A phenylalanine sits on a helix of our target, flanked by leucines, offering a greasy surface to anything that comes alongside. The target is a phage tail assembly protein from Paracoccaceae, possibly just one domain of it.

Here is its sequence: MAQVLLSRPILRGKTEIAALTLREPGAGEMRGLKLFDILQMDVSALIRLIPRISDPGLSEAEVAGLGPADIAKLGVAVVGFFDGAALTGPDTPTT

And here is our starting design, a 92-residue minibinder: SKFKLKKYLSKLENIEKNISFDSPDDIFIKSKLYSLIKFMKKVIKKIEDGGGDGDDDDVIEELIDLAIMVGKSLIDELKEYNPYVEIILSLN

The predicted pose of the binder on its target:
Amino acid sequence: MAQVLLSRPILRGKTEIAALTLREPGAGEMRGLKLFDILQMDVSALIRLIPRISDPGLSEAEVAGLGPADIAKLGVAVVGFFDGAALTGPDTPTT
Amino acid sequence: SKFKLKKYLSKLENIEKNISFDSPDDIFIKSKLYSLIKFMKKVIKKIEDGGGDGDDDDVIEELIDLAIMVGKSLIDELKEYNPYVEIILSLN
């Protein structure tokens, strides 16, 4: 889990979203995405991935509307998930 | 290989050390550089700590190759972004 504070809150009607929590992407959230694109912080890949892993959940349009500083923060957080679990392979916890 | 990955890590660290990315316009490229350096260090640490145990060797080799590919791509991007990058790299 990673918390990201937005420099510009997302406006959703009368509500402001000033912070996001991102979870580590599973295989399902990575479907149709390449790790190469995520690691180089490809903006199109981030726009597709972040809605799948954010809390509160965002739309692709909301992610696409973020400024470069906020996209960069989210990209750094996402790449940070590939430190231990990704290096040892998907070590799915036994249920 | 690990040695090739360490070579690219050294190149990226030399760029970070010798070129300032202090402008507000630099935030995205600075974040890419920061993230990739940290990722490469984690891959190298995992190789050195892992010692070849378990079934992860194929995954780690794929991560090494991937990290090298991303490193090459970022170095090319950095060269276009700031012409001093080629000068810094030519001194190695």

Every structure here is computed, and every effect on binding is a judgment from a modelled interface, with nothing measured.

That phenylalanine is the target's Phe36, and the binder's third helix lies across it, Leu35 and Leu39. The binder's second helix runs along the target from Pro68 to the loop carrying Asp83. A script chooses the edits, and we compare each mutant with the incumbent, the best design so far.

We begin with M69R and K79S, which together are predicted to reduce binding sharply. Binder Met69 rests on the target's Phe36, while binder Lys79 has no steady partner. The mutant cannot be placed reliably, and the old contacts don't tell us why.

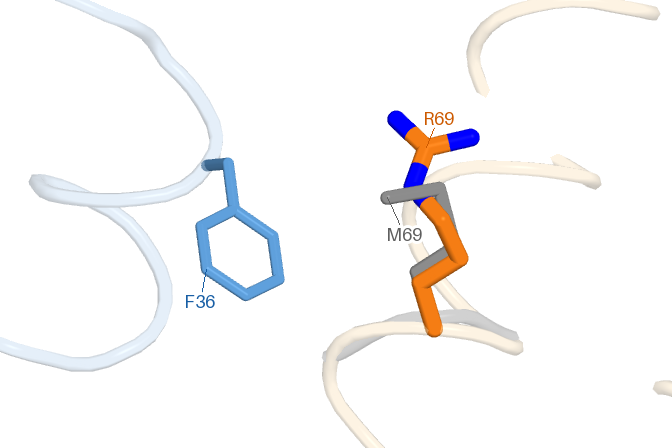
M69R, overlaid on the earlier pose beside target Phe36, with the old side chain gray, the new one orange and the target blue. Each close-up shows one of several predicted models, with close polar atoms joined by dashes; only those that persist from model to model count as bonds in the text.

With F28L, K42E, L66A and V70Y, the predicted grip is far looser, and the pose becomes uncertain. Binder Lys42 forms a salt bridge with the target's Asp83, which glutamate would probably repel. Binder Leu66 and Val70 cover the patch around target Phe36, so shrinking one and enlarging the other could also spoil the fit.

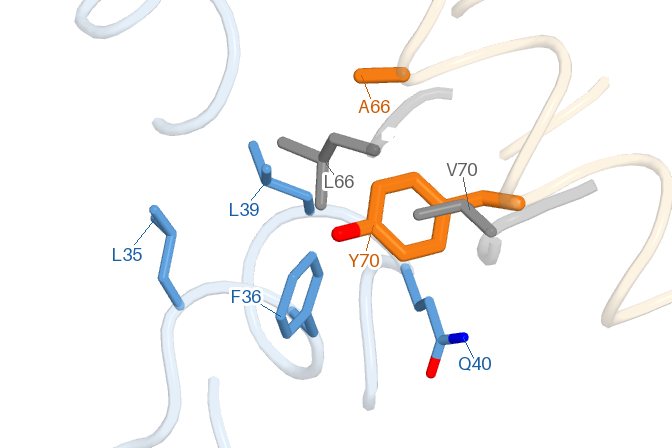
V70Y and L66A beside target Leu35, Phe36, Leu39 and Gln40.

The mutant with S31E, K42G, D56H and V70A is computed to perform far worse than the incumbent. There is no trustworthy pose, but the old contacts suggest hazards: glutamate puts a charge against the target's Ala72, glycine gives up the salt bridge, and alanine offers less cover for target Phe36 and Leu39.

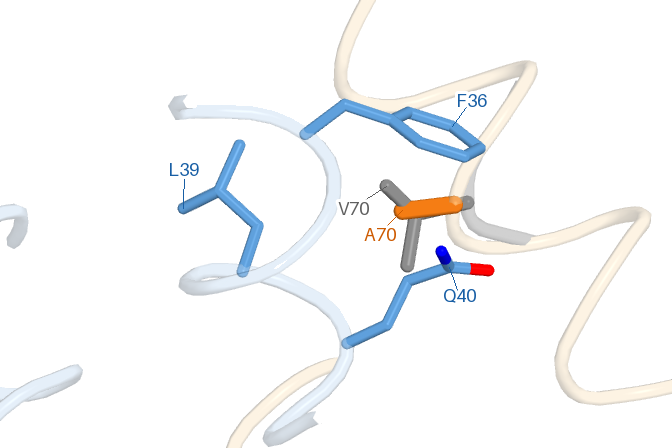
V70A beside target Phe36, Leu39 and Gln40.

Next, S31A, I47V, L63A and S73R boost predicted binding. Binder Ala31 keeps the target's Ala72 and adds Met41, plausibly because a methyl suits these nonpolar neighbours better than a hydroxyl. Binder Arg73 trades serine's hydrogen bond to target Gln40 for packing against Gln40 and Phe36. Binder Ala63 still meets target Leu87, and Val47 has no steady contact. We can't divide the credit, and all four go forward.

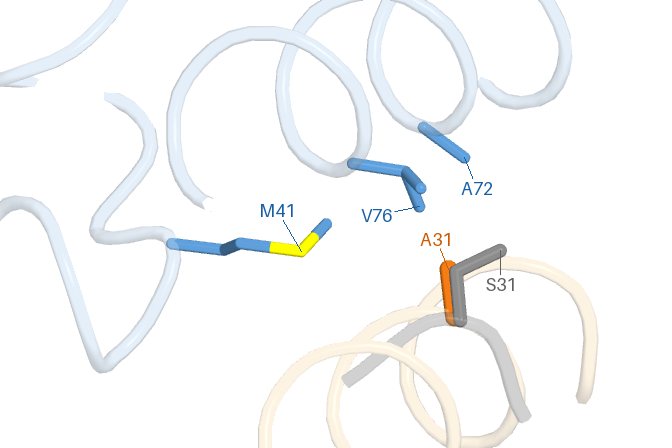
S31A with target Met41, Ala72 and Val76.

With F28L and S35A, the modelled grip is tighter than before. Binder Leu28 keeps only the target's Ala72, giving up the ring's contacts with Met41, Val43 and Ile71, so contacts alone don't explain the gain. Binder Ala35 meets target Val76 and Val79 as serine did, perhaps with less polarity to bury. Both edits join the incumbent.

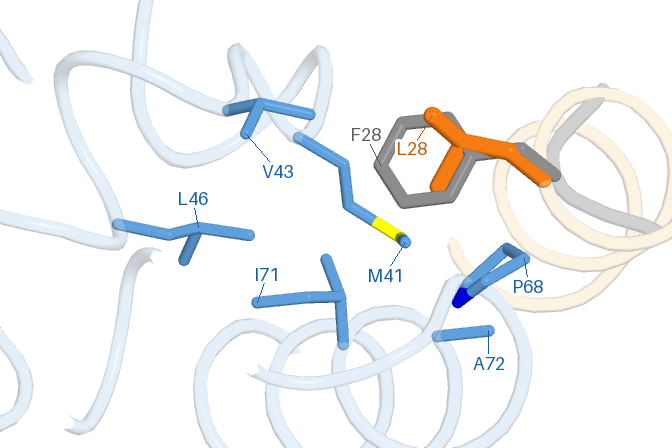
F28L with target Met41, Val43, Ile71 and Ala72.

Against the target, the A35L and R73K mutant is predicted to perform far worse, and finds no convincing pose. Leucine may be too big where alanine sat against target Val76 and Val79, though lysine may also fail to reproduce arginine's packing on target Phe36.

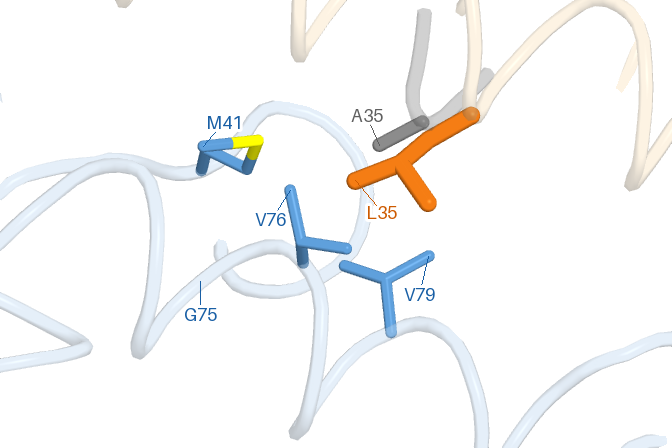
A35L with target Met41, Gly75, Val76 and Val79.

In this binder, Y34W and I60E barely alter predicted binding, so the incumbent stays. Tryptophan leans on the target's Val76 just as tyrosine did, and binder position 60 has no steady partner either way. Binder Ala31 and Ala35 lose touch with target Met41 and Val76, respectively, at no evident cost.

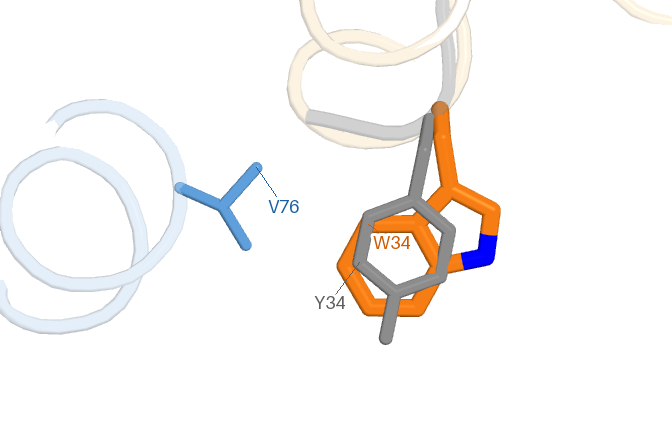
Y34W beside target Val76.

Now take A31L, F39W, V59Q and R73Q: the expected grip is far looser, with no dependable pose. Binder Ala31 nestles against target Met41 and Ala72, and binder Phe39 against target Leu39, Phe82 and Asp83. Enlarging both could push the second helix away, although the other edits may contribute.

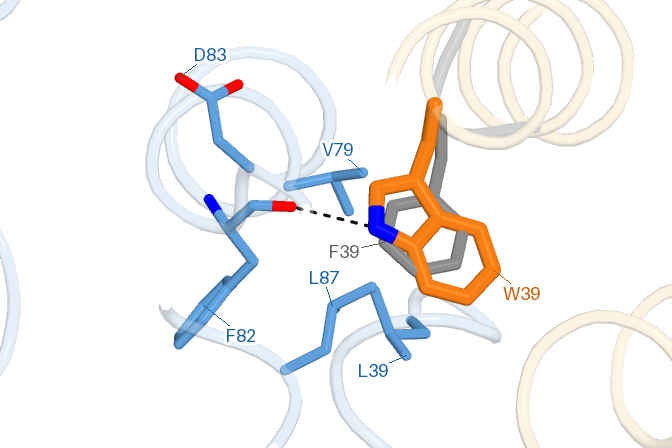
F39W with target Leu39, Val79, Phe82 and Asp83.

The V59E and I60L mutant is computed to perform on par with the incumbent, and is set aside. Glutamate loses valine's contact with the target's Thr88, while binder Leu60 stays clear of the interface. That loop contact appears dispensable.

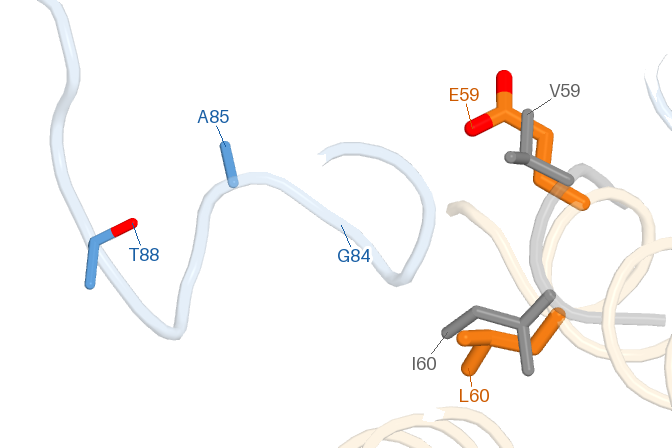
V59E and I60L near target Gly84, Ala85 and Thr88.

Together, K42R, I44L, D53H and M69R boost predicted binding, and all are kept. In the incumbent, binder Lys42 hydrogen-bonds to the backbone of target Gly80. Arginine instead bonds to the backbone of Val79 and Phe82, while packing on Gly80 and Asp83. Its guanidinium can feed several carbonyls, a plausible though unisolated source of the gain. Binder Leu44 and His53 make no steady contact. Binder Arg69 lies on target Phe36 as methionine did, so the earlier loss involving M69R probably depended on its context.

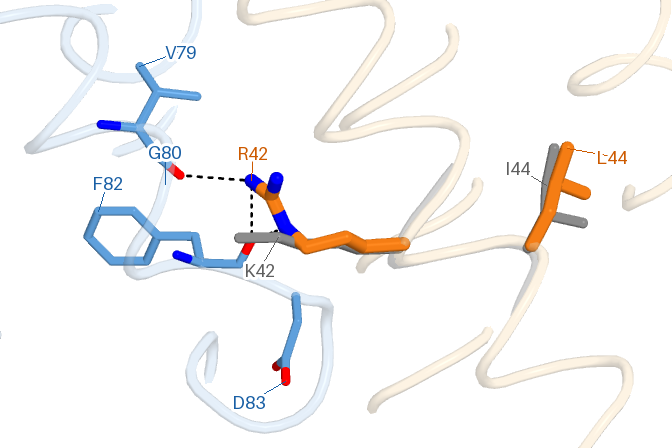
K42R and I44L, with target Val79, Gly80, Phe82 and Asp83.

With L28W, R42M, A63S and V70F, the computed grip is far looser, and the binder's placement is unclear. Methionine cannot make arginine's hydrogen bonds to the target backbone, and a ring replacing binder Val70 may crowd target Phe36 and Leu39.

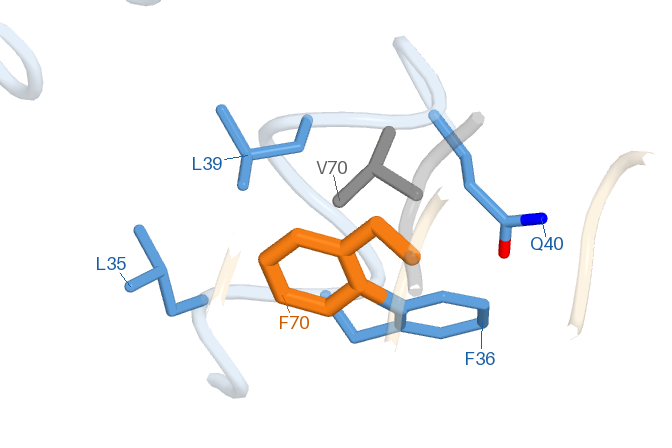
V70F beside target Leu35, Phe36, Leu39 and Gln40.

The K2L and K4E mutant performs about as well as the incumbent in the prediction, and isn't kept. Both positions lie on the binder's first helix, without steady target contacts. Elsewhere, touches on target Gly84 and Ala85 disappear, apparently harmlessly.

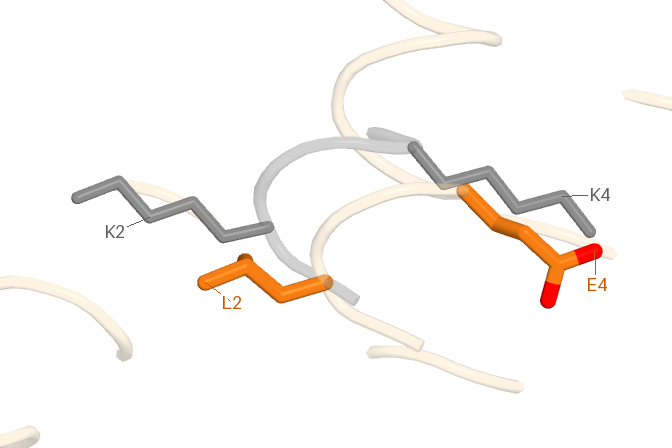
K2L and K4E, with no target residue near enough to draw.

In combination, A35N, R42F, V43F and L66M are expected to reduce binding greatly, leaving no credible pose. Asparagine brings a larger, polar group against the target's valines, and phenylalanine at binder position 42 forfeits the hydrogen bonds. Binder Val43 only grazed the target's loop, while methionine may fit target Leu35, Phe36 and Leu39 less neatly than leucine.

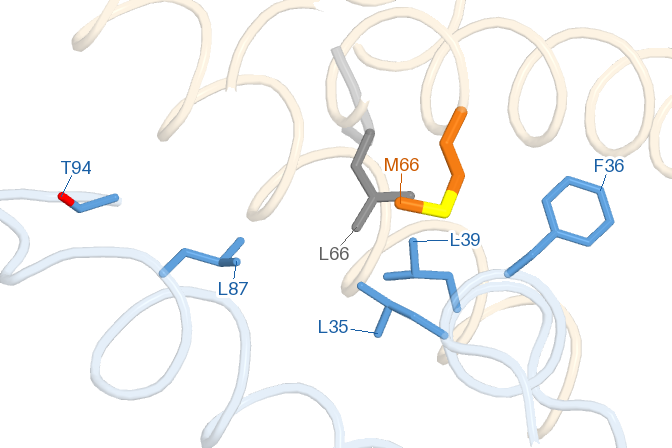
L66M with target Leu35, Phe36 and Leu39.

With K4E and F39L, the predicted grip is hardly tighter or looser, and the incumbent remains. Leucine at binder position 39 keeps the target's Leu39 and Phe82 and adds Val79, though contacts elsewhere with target Met41 and Ala85 lapse. This spot seems to accept a hydrophobe without a ring.

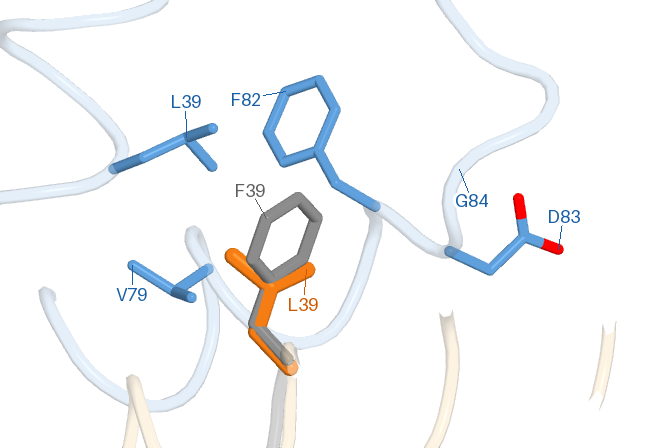
F39L with target Leu39, Val79 and Phe82.

The mutant carrying L28F, F39K, R42K and L66I is modelled to perform far worse, with its pose in doubt. Binder Phe28 and Lys42 have both appeared in earlier incumbents, so suspicion falls more on burying lysine against target Leu39 and Phe82, or on isoleucine's different branching beside target Phe36.

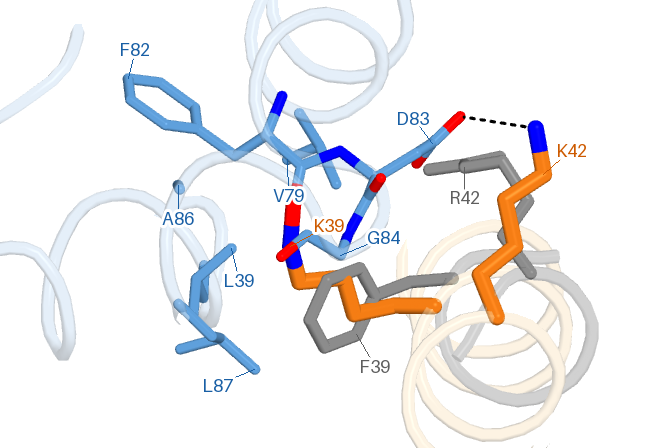
F39K and R42K with target Leu39, Val79, Phe82 and Asp83.

In this binder, I27F and V59I reduce predicted binding. Binder Phe27 adds the target's Pro68 to its contact with Ala69, but binder Ile59 only brushes Gly84 and Ala85, where valine rested on Ala85 and Thr88. Since glutamate also lost Thr88 without penalty, these contacts don't clearly explain the decline.

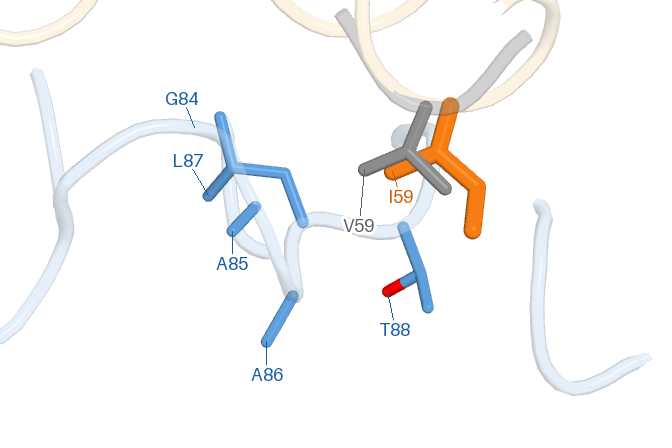
V59I near target Gly84, Ala85 and Thr88.

The best design overall therefore carries F28L, S31A, S35A, K42R, I44L, I47V, D53H, L63A, M69R and S73R. It is predicted to bind far better than the start, with a confidently modelled interface.

Its sequence is: SKFKLKKYLSKLENIEKNISFDSPDDILIKAKLYALIKFMKRVLKKVEDGGGHGDDDDVIEEAIDLAIRVGKRLIDELKEYNPYVEIILSLN

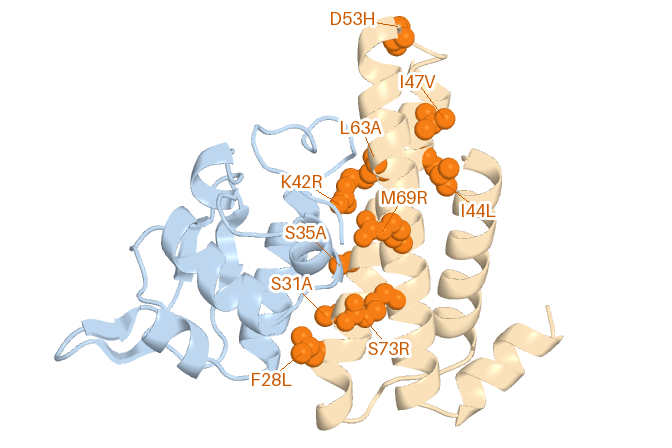
The final complex, with the target pale blue, the binder pale orange and side chains changed from the start as orange spheres.

So what does this target want? Remembering that edits always came in groups, the predictions favor binder Leu66 and Val70 on the target's Phe36 and Leu39, with the long arms of Arg69 and Arg73 also lying on Phe36. On the binder's second helix, they favor Leu28 against target Ala72, small alanines at 31 and 35, and phenylalanine or leucine at 39. At the target's loop, they favor binder Arg42 bonding to the backbone, with binder Lys46 forming a salt bridge to target Asp83.

They argue against bulk at binder positions 31 and 35, tryptophan or charge at 39, losing the positive charge at 42, and reshaping 66 or 70. Each of those came only in mutants with large predicted losses.